The target is a 14-3-3 domain-containing protein from Pentapetalae.

Target sequence: MIAEFKVGNEHKDAAEDTMIAYKAAQDIALTELAPTHPIRLGLALNFSVFYYEILNASEKACSMAKQAFEEAIAELDTLGEESYKDSTLIMQLLRDNLILWTSDMQVLHFFK

Starting minibinder: MSERKRKILEQLEIFQSFLESFLEELDSGDEDKGDGDLSLREVLKKVAKADSEQYDLLVEDDE

Co-folded model of the target and the binder:
């Protein structure tokens, strides 16, 4: 419980492998899935959390979460009746993270 | 375990559930395209593996 802010050097190589996997998946999901698809939204959610919590790249994390959320909002008509509950759950998580992270950064208010 | 770590674990669990369901649908479907260019199925399997490893590391780090 002493150093929760930092991952050791042995974890750095695993973090890079995780980033490579997420980048590849996100690139294909952006091409093949609608912005409101639960998988596309969930990739952005977890990838942004990875940037924020593991890589300490808070600006990139916010940018990624904001872009995914705004693209989904712009295309809400792509929500299917069978998946909209899943999609909106993840959109809510994205929004919650953005509110928390932007308040912590004191940079901009994304959702006014 | 900190509240930050608990939130991360919860979000990983939520997405892992969606990934597993989606990958099962892709694996059981008749529209499997085989070994073309890097497919969504292949990259999502890598993400699921990475998420599982990250989850295990976070749990082990607590105890």
């Amino acid at each position: 419980m002493i150093a929760e802010f930092k991952v050791g050097n042995e974890h750095k190589d695993a973090a890079e492998d995780t980033m490579i996997a997420y980048k590849a998946a996100q690139d294909i999901a952006l091409t093949e899935l609608a912005p409101t698809h639960p998988i596309r939204l969930g990739l952005a959610l977890n990838f942004s959390v990875f940037y924020y919590e593991i890589l300490n790249a808070s600006e990139k994390a916010c940018s990624m979460a904001k872009q995914a959320f705004e693209e989904a909002i712009a295309e809400l008509d792509t929500l299917g009746e069978e998946s909209y509950k899943d999609s909106t759950l993840i959109m809510q998580l994205l929004r919650d993270n953005l509110i928390l992270w932007t308040s912590d950064m004191q940079v901009l208010h994304f959702f006014k | 375990m900190s509240e930050r770590k608990r939130k991360i674990l919860e979000q990983l669990e939520i997405f892992q559930s969606f990934l597993e369901s989606f990958l099962e649908e892709l694996d059981s479907g008749d529209e499997d395209k085989g070994d073309g260019d890097l497919s969504l199925r292949e990259v999502l399997k890598k993400v699921a593996k990475a998420d599982s490893e990250q989850y295990d590391l976070l749990v082990e780090d607590d105890e």

Every structure and every effect described here comes from computer prediction, not from measurement.

The first mutant swaps Q to R at position 11 and V to L at position 43, and it is a poorer predicted binder than the starting design, which remains our reference. In the binder's first helix, R11 keeps the hydrogen bond to target N97 but leans on L93 instead of L45. In the second, the longer leucine trades target A24 for A29. The whole pose shifts, so neither swap can be singled out.

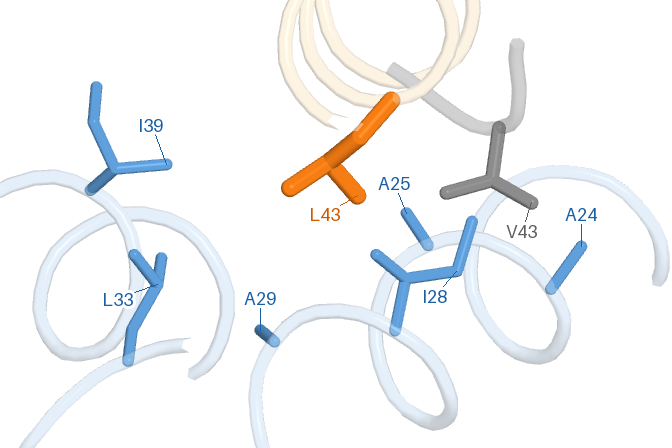
V to L at position 43 near target A24, A25, I28 and A29, with the old side chain gray, the new one orange and target residues blue. Dashes in these pictures mark polar contacts in a single prediction; only those that persist from model to model count as bonds in the text.

Next come Q to H at position 11 and S to F at position 39. Again we get a poorer predicted binder. Histidine also preserves the bond to target N97 while moving from L45 to L93. The serine only grazed target I28, and the phenylalanine finds no lasting partner. Nearby, binder L40 loses I28, so the added bulk may disturb the packing.

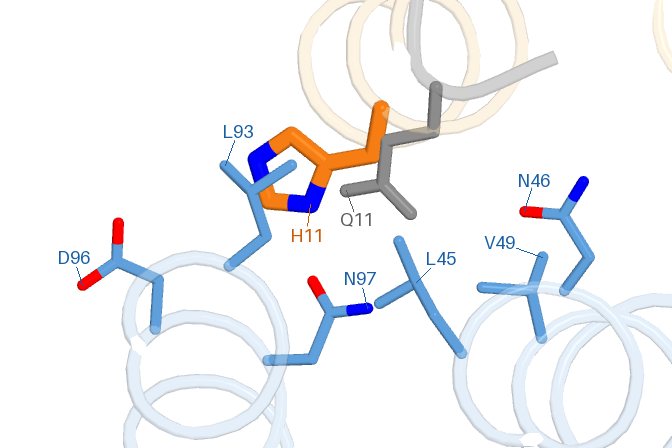
Q to H at position 11, near target L45, L93 and N97.

Now take three swaps in the second helix: K to S at position 46, L to I at position 58 and D to Q at position 61. This mutant is a better predicted binder and becomes the reference. S46, like the lysine, hardly reaches target A21. But positions 58 and 61, previously idle, now engage target E53, the isoleucine by packing and the glutamine by a backbone hydrogen bond. Binder Q54 also gains a bond to target Y22. Together, these may anchor the end of the helix.

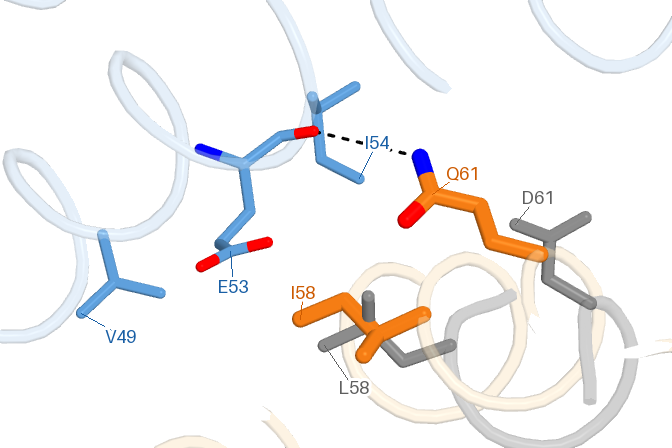
L to I at position 58 and D to Q at position 61 near target E53, with the old binder laid onto the new pose.

With F to A at position 22 and Q to A at position 54, the design is a far poorer predicted binder. Binder F22 rested against target H37 and I39, while Q54 hydrogen-bonded to target Y22 and the backbone of N46 and F50. Alanine offers neither a ring nor a polar tip. The mutant cannot be placed reliably on the target, perhaps because each helix loses a foothold.

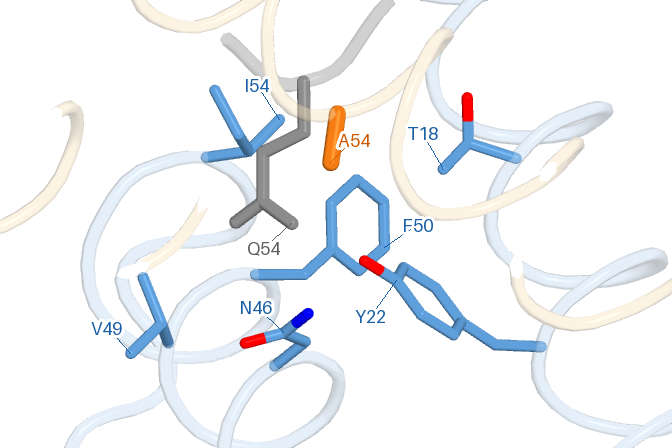
Q to A at position 54, near target Y22, N46 and F50.

Suppose we swap Q to N at position 11, V to T at position 47 and D to K at position 51. The result is a much poorer predicted binder. The shorter N11 loses target L45 and N97. Threonine keeps the valine's contacts with target Y22 and L43, but brings a hydroxyl to a greasy spot. Binder D51 hydrogen-bonded to target Y22 and N46, and lysine, which cannot accept such bonds, only brushes them. Any of these could contribute.

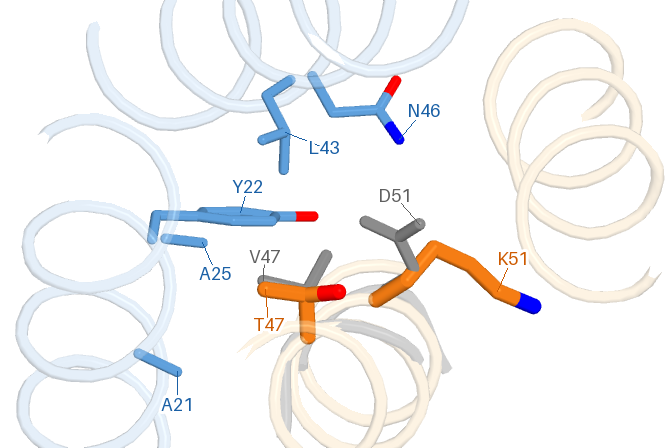
V to T at position 47 and D to K at position 51, near target Y22, L43 and N46.

Swapping F to V at position 15 and L to K at position 44 gives a far poorer predicted binder. The first-helix ring lay across target I39, G42, L43 and N46, and valine reaches only G42 and N46. From the second helix, L44 also touched I39, which lysine does not. Both swaps withdraw hydrophobic cover from the same patch, a likely reason for the drop.

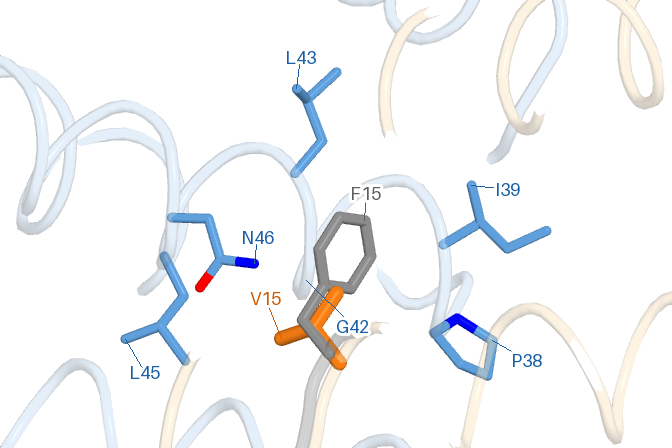
F to V at position 15, near target I39, G42, L43 and N46.

The mutant with F to N at position 15 and Q to E at position 54 is also a much poorer predicted binder. Asparagine hydrogen-bonds to target N46 and the backbone of G42, but abandons I39 and L43. Glutamate retains the bonds to target Y22 and F50 and loses the one to the N46 backbone. The new polar contacts apparently cannot make up for what is lost.

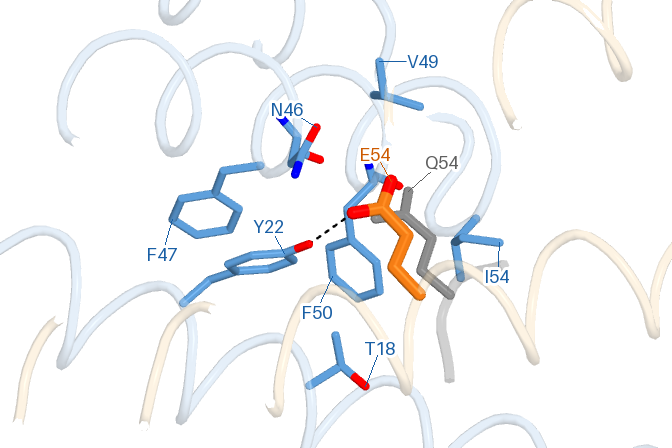
Q to E at position 54, near target Y22, N46 and F50.

What about L to I at position 19 and I to N at position 58? That makes a poorer predicted binder. Either side chain at 19 merely skims target I39, whereas N58 gives up the packing against target E53. The pose moves, and binder Q54 loses its bonds to target Y22 and F50, suggesting that the end of the second helix is less well seated.

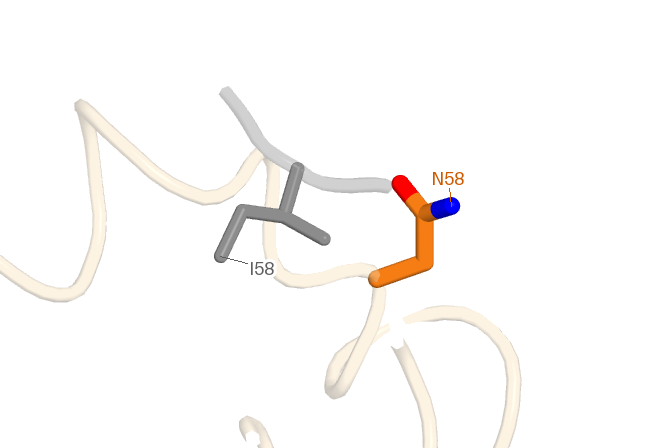
I to N at position 58, with the old binder laid onto the new pose and no target residue close enough to draw.

After I to V at position 8 and E to V at position 60, the design is about as good a predicted binder as the reference, which stays. The smaller V8 loses target V49 but still meets E53, and V60 drops the hydrogen bond to target H11. Binder K5 picks up a salt bridge with target E53, possibly offsetting those losses.

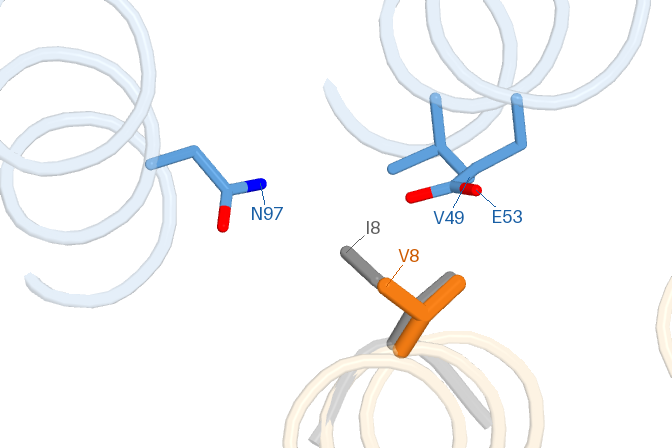
I to V at position 8, near target V49 and E53.

Here we combine F to S at position 15, F to W at position 18 and V to I at position 47, and get a far poorer predicted binder. Serine replaces the ring's packing with a hydrogen bond to target N46. Tryptophan bonds to target D86 and reaches P38 and I39, but leaves I90. Isoleucine exchanges target Y22 for A25. The recurring loss of binder F15 makes it a suspect, though it has never changed alone.

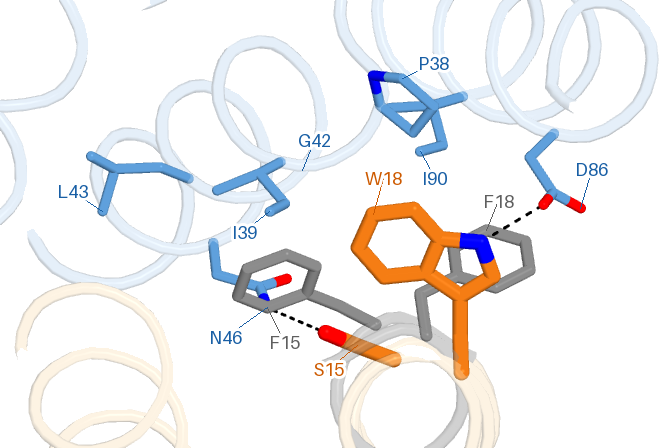
F to W at position 18 and F to S at position 15, near target I39, N46, D86 and I90.

Now we pair G to R at position 36 with V to L at position 43. The mutant is a better predicted binder, and both swaps enter the reference. Where glycine made no stable contact, arginine lies along target E32, forming a salt bridge and a backbone hydrogen bond. Leucine gives up target A24 but extends to A29 and L33, a suitably hydrophobic surface. The same leucine appeared in our first, unsuccessful mutant, so its companions evidently matter.

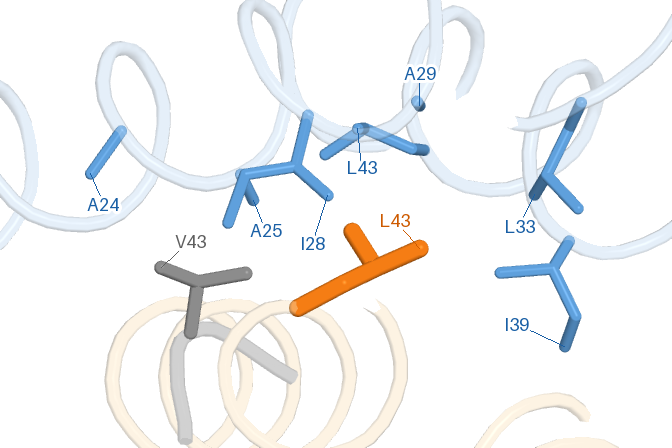
V to L at position 43, near target A25, I28, A29 and L33.

A mutant carrying L to W at position 12 and R to A at position 36 is a far poorer predicted binder. The leucine in the first helix sat against target N46, which the larger tryptophan scarcely meets. Alanine loses both the charge pairing and the backbone bond with target E32. That fits a useful role for arginine, although the tryptophan may share the blame.

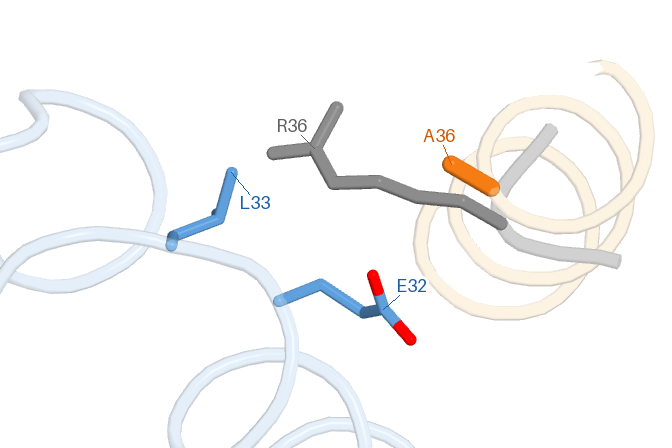
R to A at position 36, near target E32 and L33.

Consider R to S at position 36, D to I at position 51 and E to M at position 53, which together make a poorer predicted binder. Serine lets go of target E32. Isoleucine touches target Y22 but cannot reproduce the hydrogen bonds to Y22 and N46. Binder E53 bonded to target T18 but sat near the like-charged D17, and methionine packs against A14 and D17 instead. Any electrostatic relief seems outweighed by the lost polar contacts.

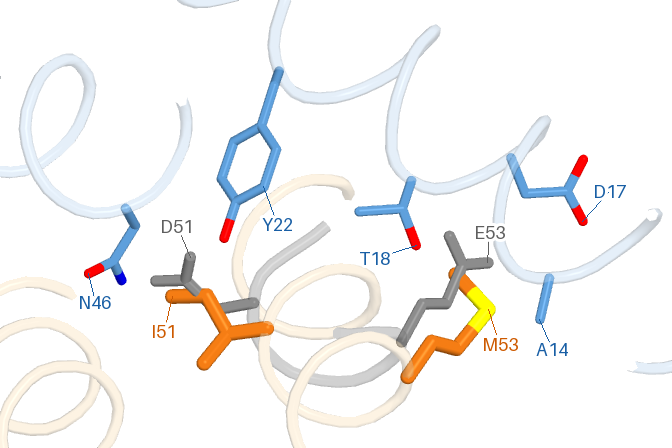
E to M at position 53 and D to I at position 51, near target A14, D17, Y22 and N46.

With F to Y at position 15 and Q to I at position 54, we have a much poorer predicted binder. Tyrosine hydrogen-bonds to the backbone of target I39 rather than packing against that residue. Isoleucine nestles against target T18, Y22 and F50 but forfeits all the glutamine's hydrogen bonds. Similar size may not be enough at either position when the polarity changes.

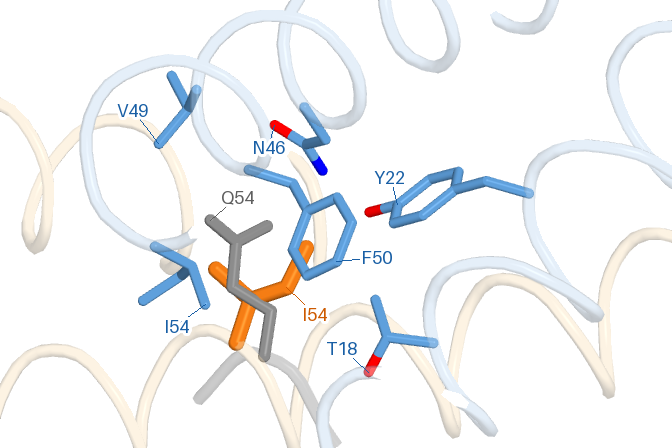
Q to I at position 54, near target T18, Y22, N46 and F50.

Then come I to G at position 8, L to H at position 43 and E to S at position 60. The design is a poorer predicted binder. Glycine sheds the packing on target V49 and E53, and may loosen the first helix. The more polar histidine retreats from target A29 and L33, while serine hardly reaches target H11. Since an earlier mutant lost that H11 bond harmlessly, the other swaps look likelier causes.

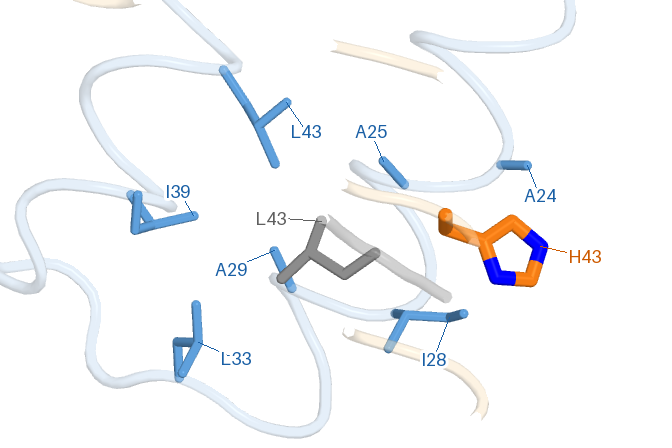
L to H at position 43, near target A25, I28, A29 and L33.

Swapping F to L at position 18 and E to A at position 60 yields a poorer predicted binder. Leucine keeps target D86 but moves from I90 toward P38 and I39. Alanine still touches target H11, without a hydrogen bond. Binder R36 also loses its salt bridge with target E32, so the cost may arise away from the swapped sites.

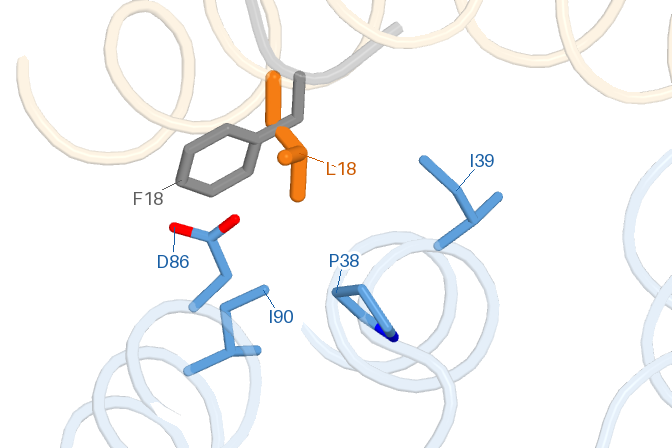
F to L at position 18, near target P38, I39, D86 and I90.

Put F to L at position 15 together with A to R at position 50, and the mutant is a far poorer predicted binder. No dependable pose emerges, leaving only the old contacts to reason from. Leucine may not match the flat ring's fit against target I39 and G42. Binder A50 was tucked against target A21 and Y22, where arginine may lack room.

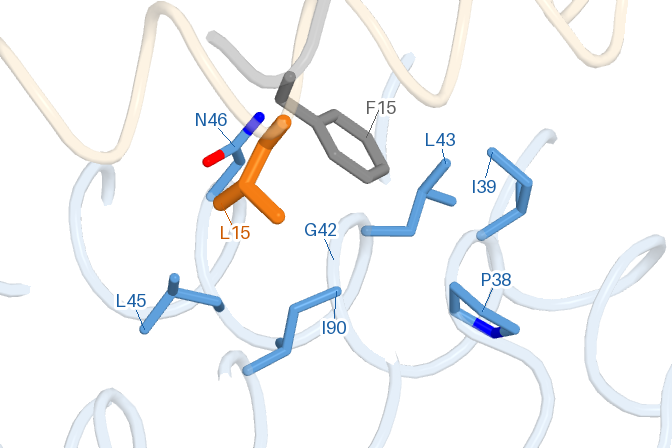
F to L at position 15, near target I39, G42 and L43.

We turn to R to K at position 4, L to F at position 12 and R to Q at position 36. This is a much poorer predicted binder. Despite keeping the positive charge, K4 loses the first helix's salt bridge to target E53. F12 meets target N46 as leucine did, while Q36 disengages from target E32. Losing both charge pairings is a plausible explanation.

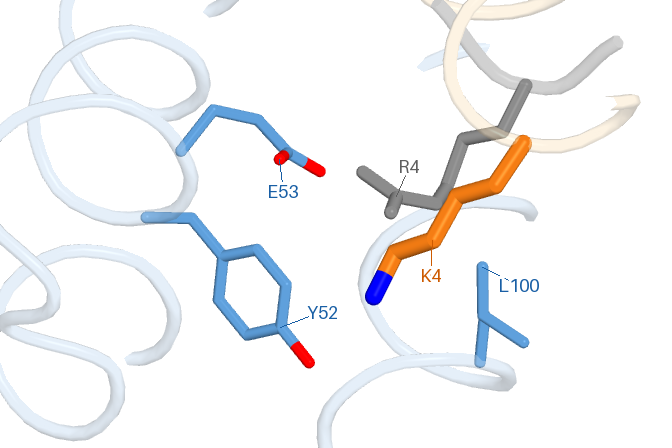
R to K at position 4, near target Y52 and E53.

The mutant with S to A at position 39 and E to L at position 53 is a better predicted binder, and it becomes the reference. Alanine, which favors helices, keeps the serine's contact with target E32. Leucine gives up the hydrogen bonds to target T18 but packs against T18 and D17, with no negative charge to repel the latter. Binder L57 also gains target H11. Charge relief may help here. Methionine removed that charge too, but in a mutant that also lost binder R36 and D51.

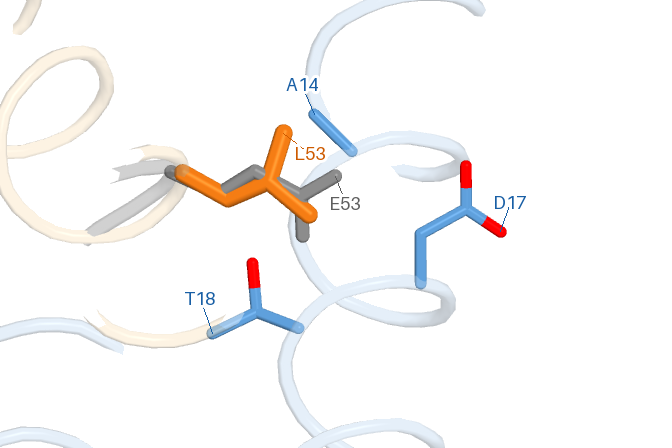
E to L at position 53, near target A14, D17 and T18.

This is the best design overall, and a far better predicted binder than the start. It carries R36, A39, L43, S46, L53, I58 and Q61.

Final sequence: MSERKRKILEQLEIFQSFLESFLEELDSGDEDKGDRDLALRELLKSVAKADSLQYDLIVEQDE

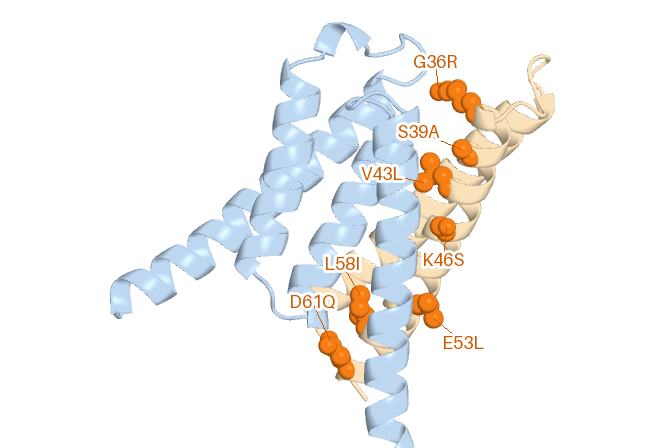
The final complex, with the target pale blue, the binder pale orange and side chains that differ from the start as orange spheres.

So what does this target want? The swaps always came in groups, so these preferences are inferences. On the binder's first helix, the predictions favor phenylalanines at 15, 18 and 22, covering target I39, G42, I90 and H37. Position 15 stands out, since every mutant that replaced it fared far worse. They also favor arginine at 4 and a branched hydrophobic residue at 8 beside target E53, with leucine at 12 against N46.

On the second helix, they favor arginine at 36 facing target E32, leucine at 43 against I28, A29 and L33, and small residues at 39 and 50. Aspartate at 51 and glutamine at 54 supply the hydrogen bonds around target Y22 and N46, while leucine at 53 suits the surface beside target D17.

The predictions argue against exchanging hydrophobic packing for polar groups around target I39, making the binder's hydrogen-bonding positions 51 and 54 greasy, crowding its small positions, or leaving a negative charge beside target D17.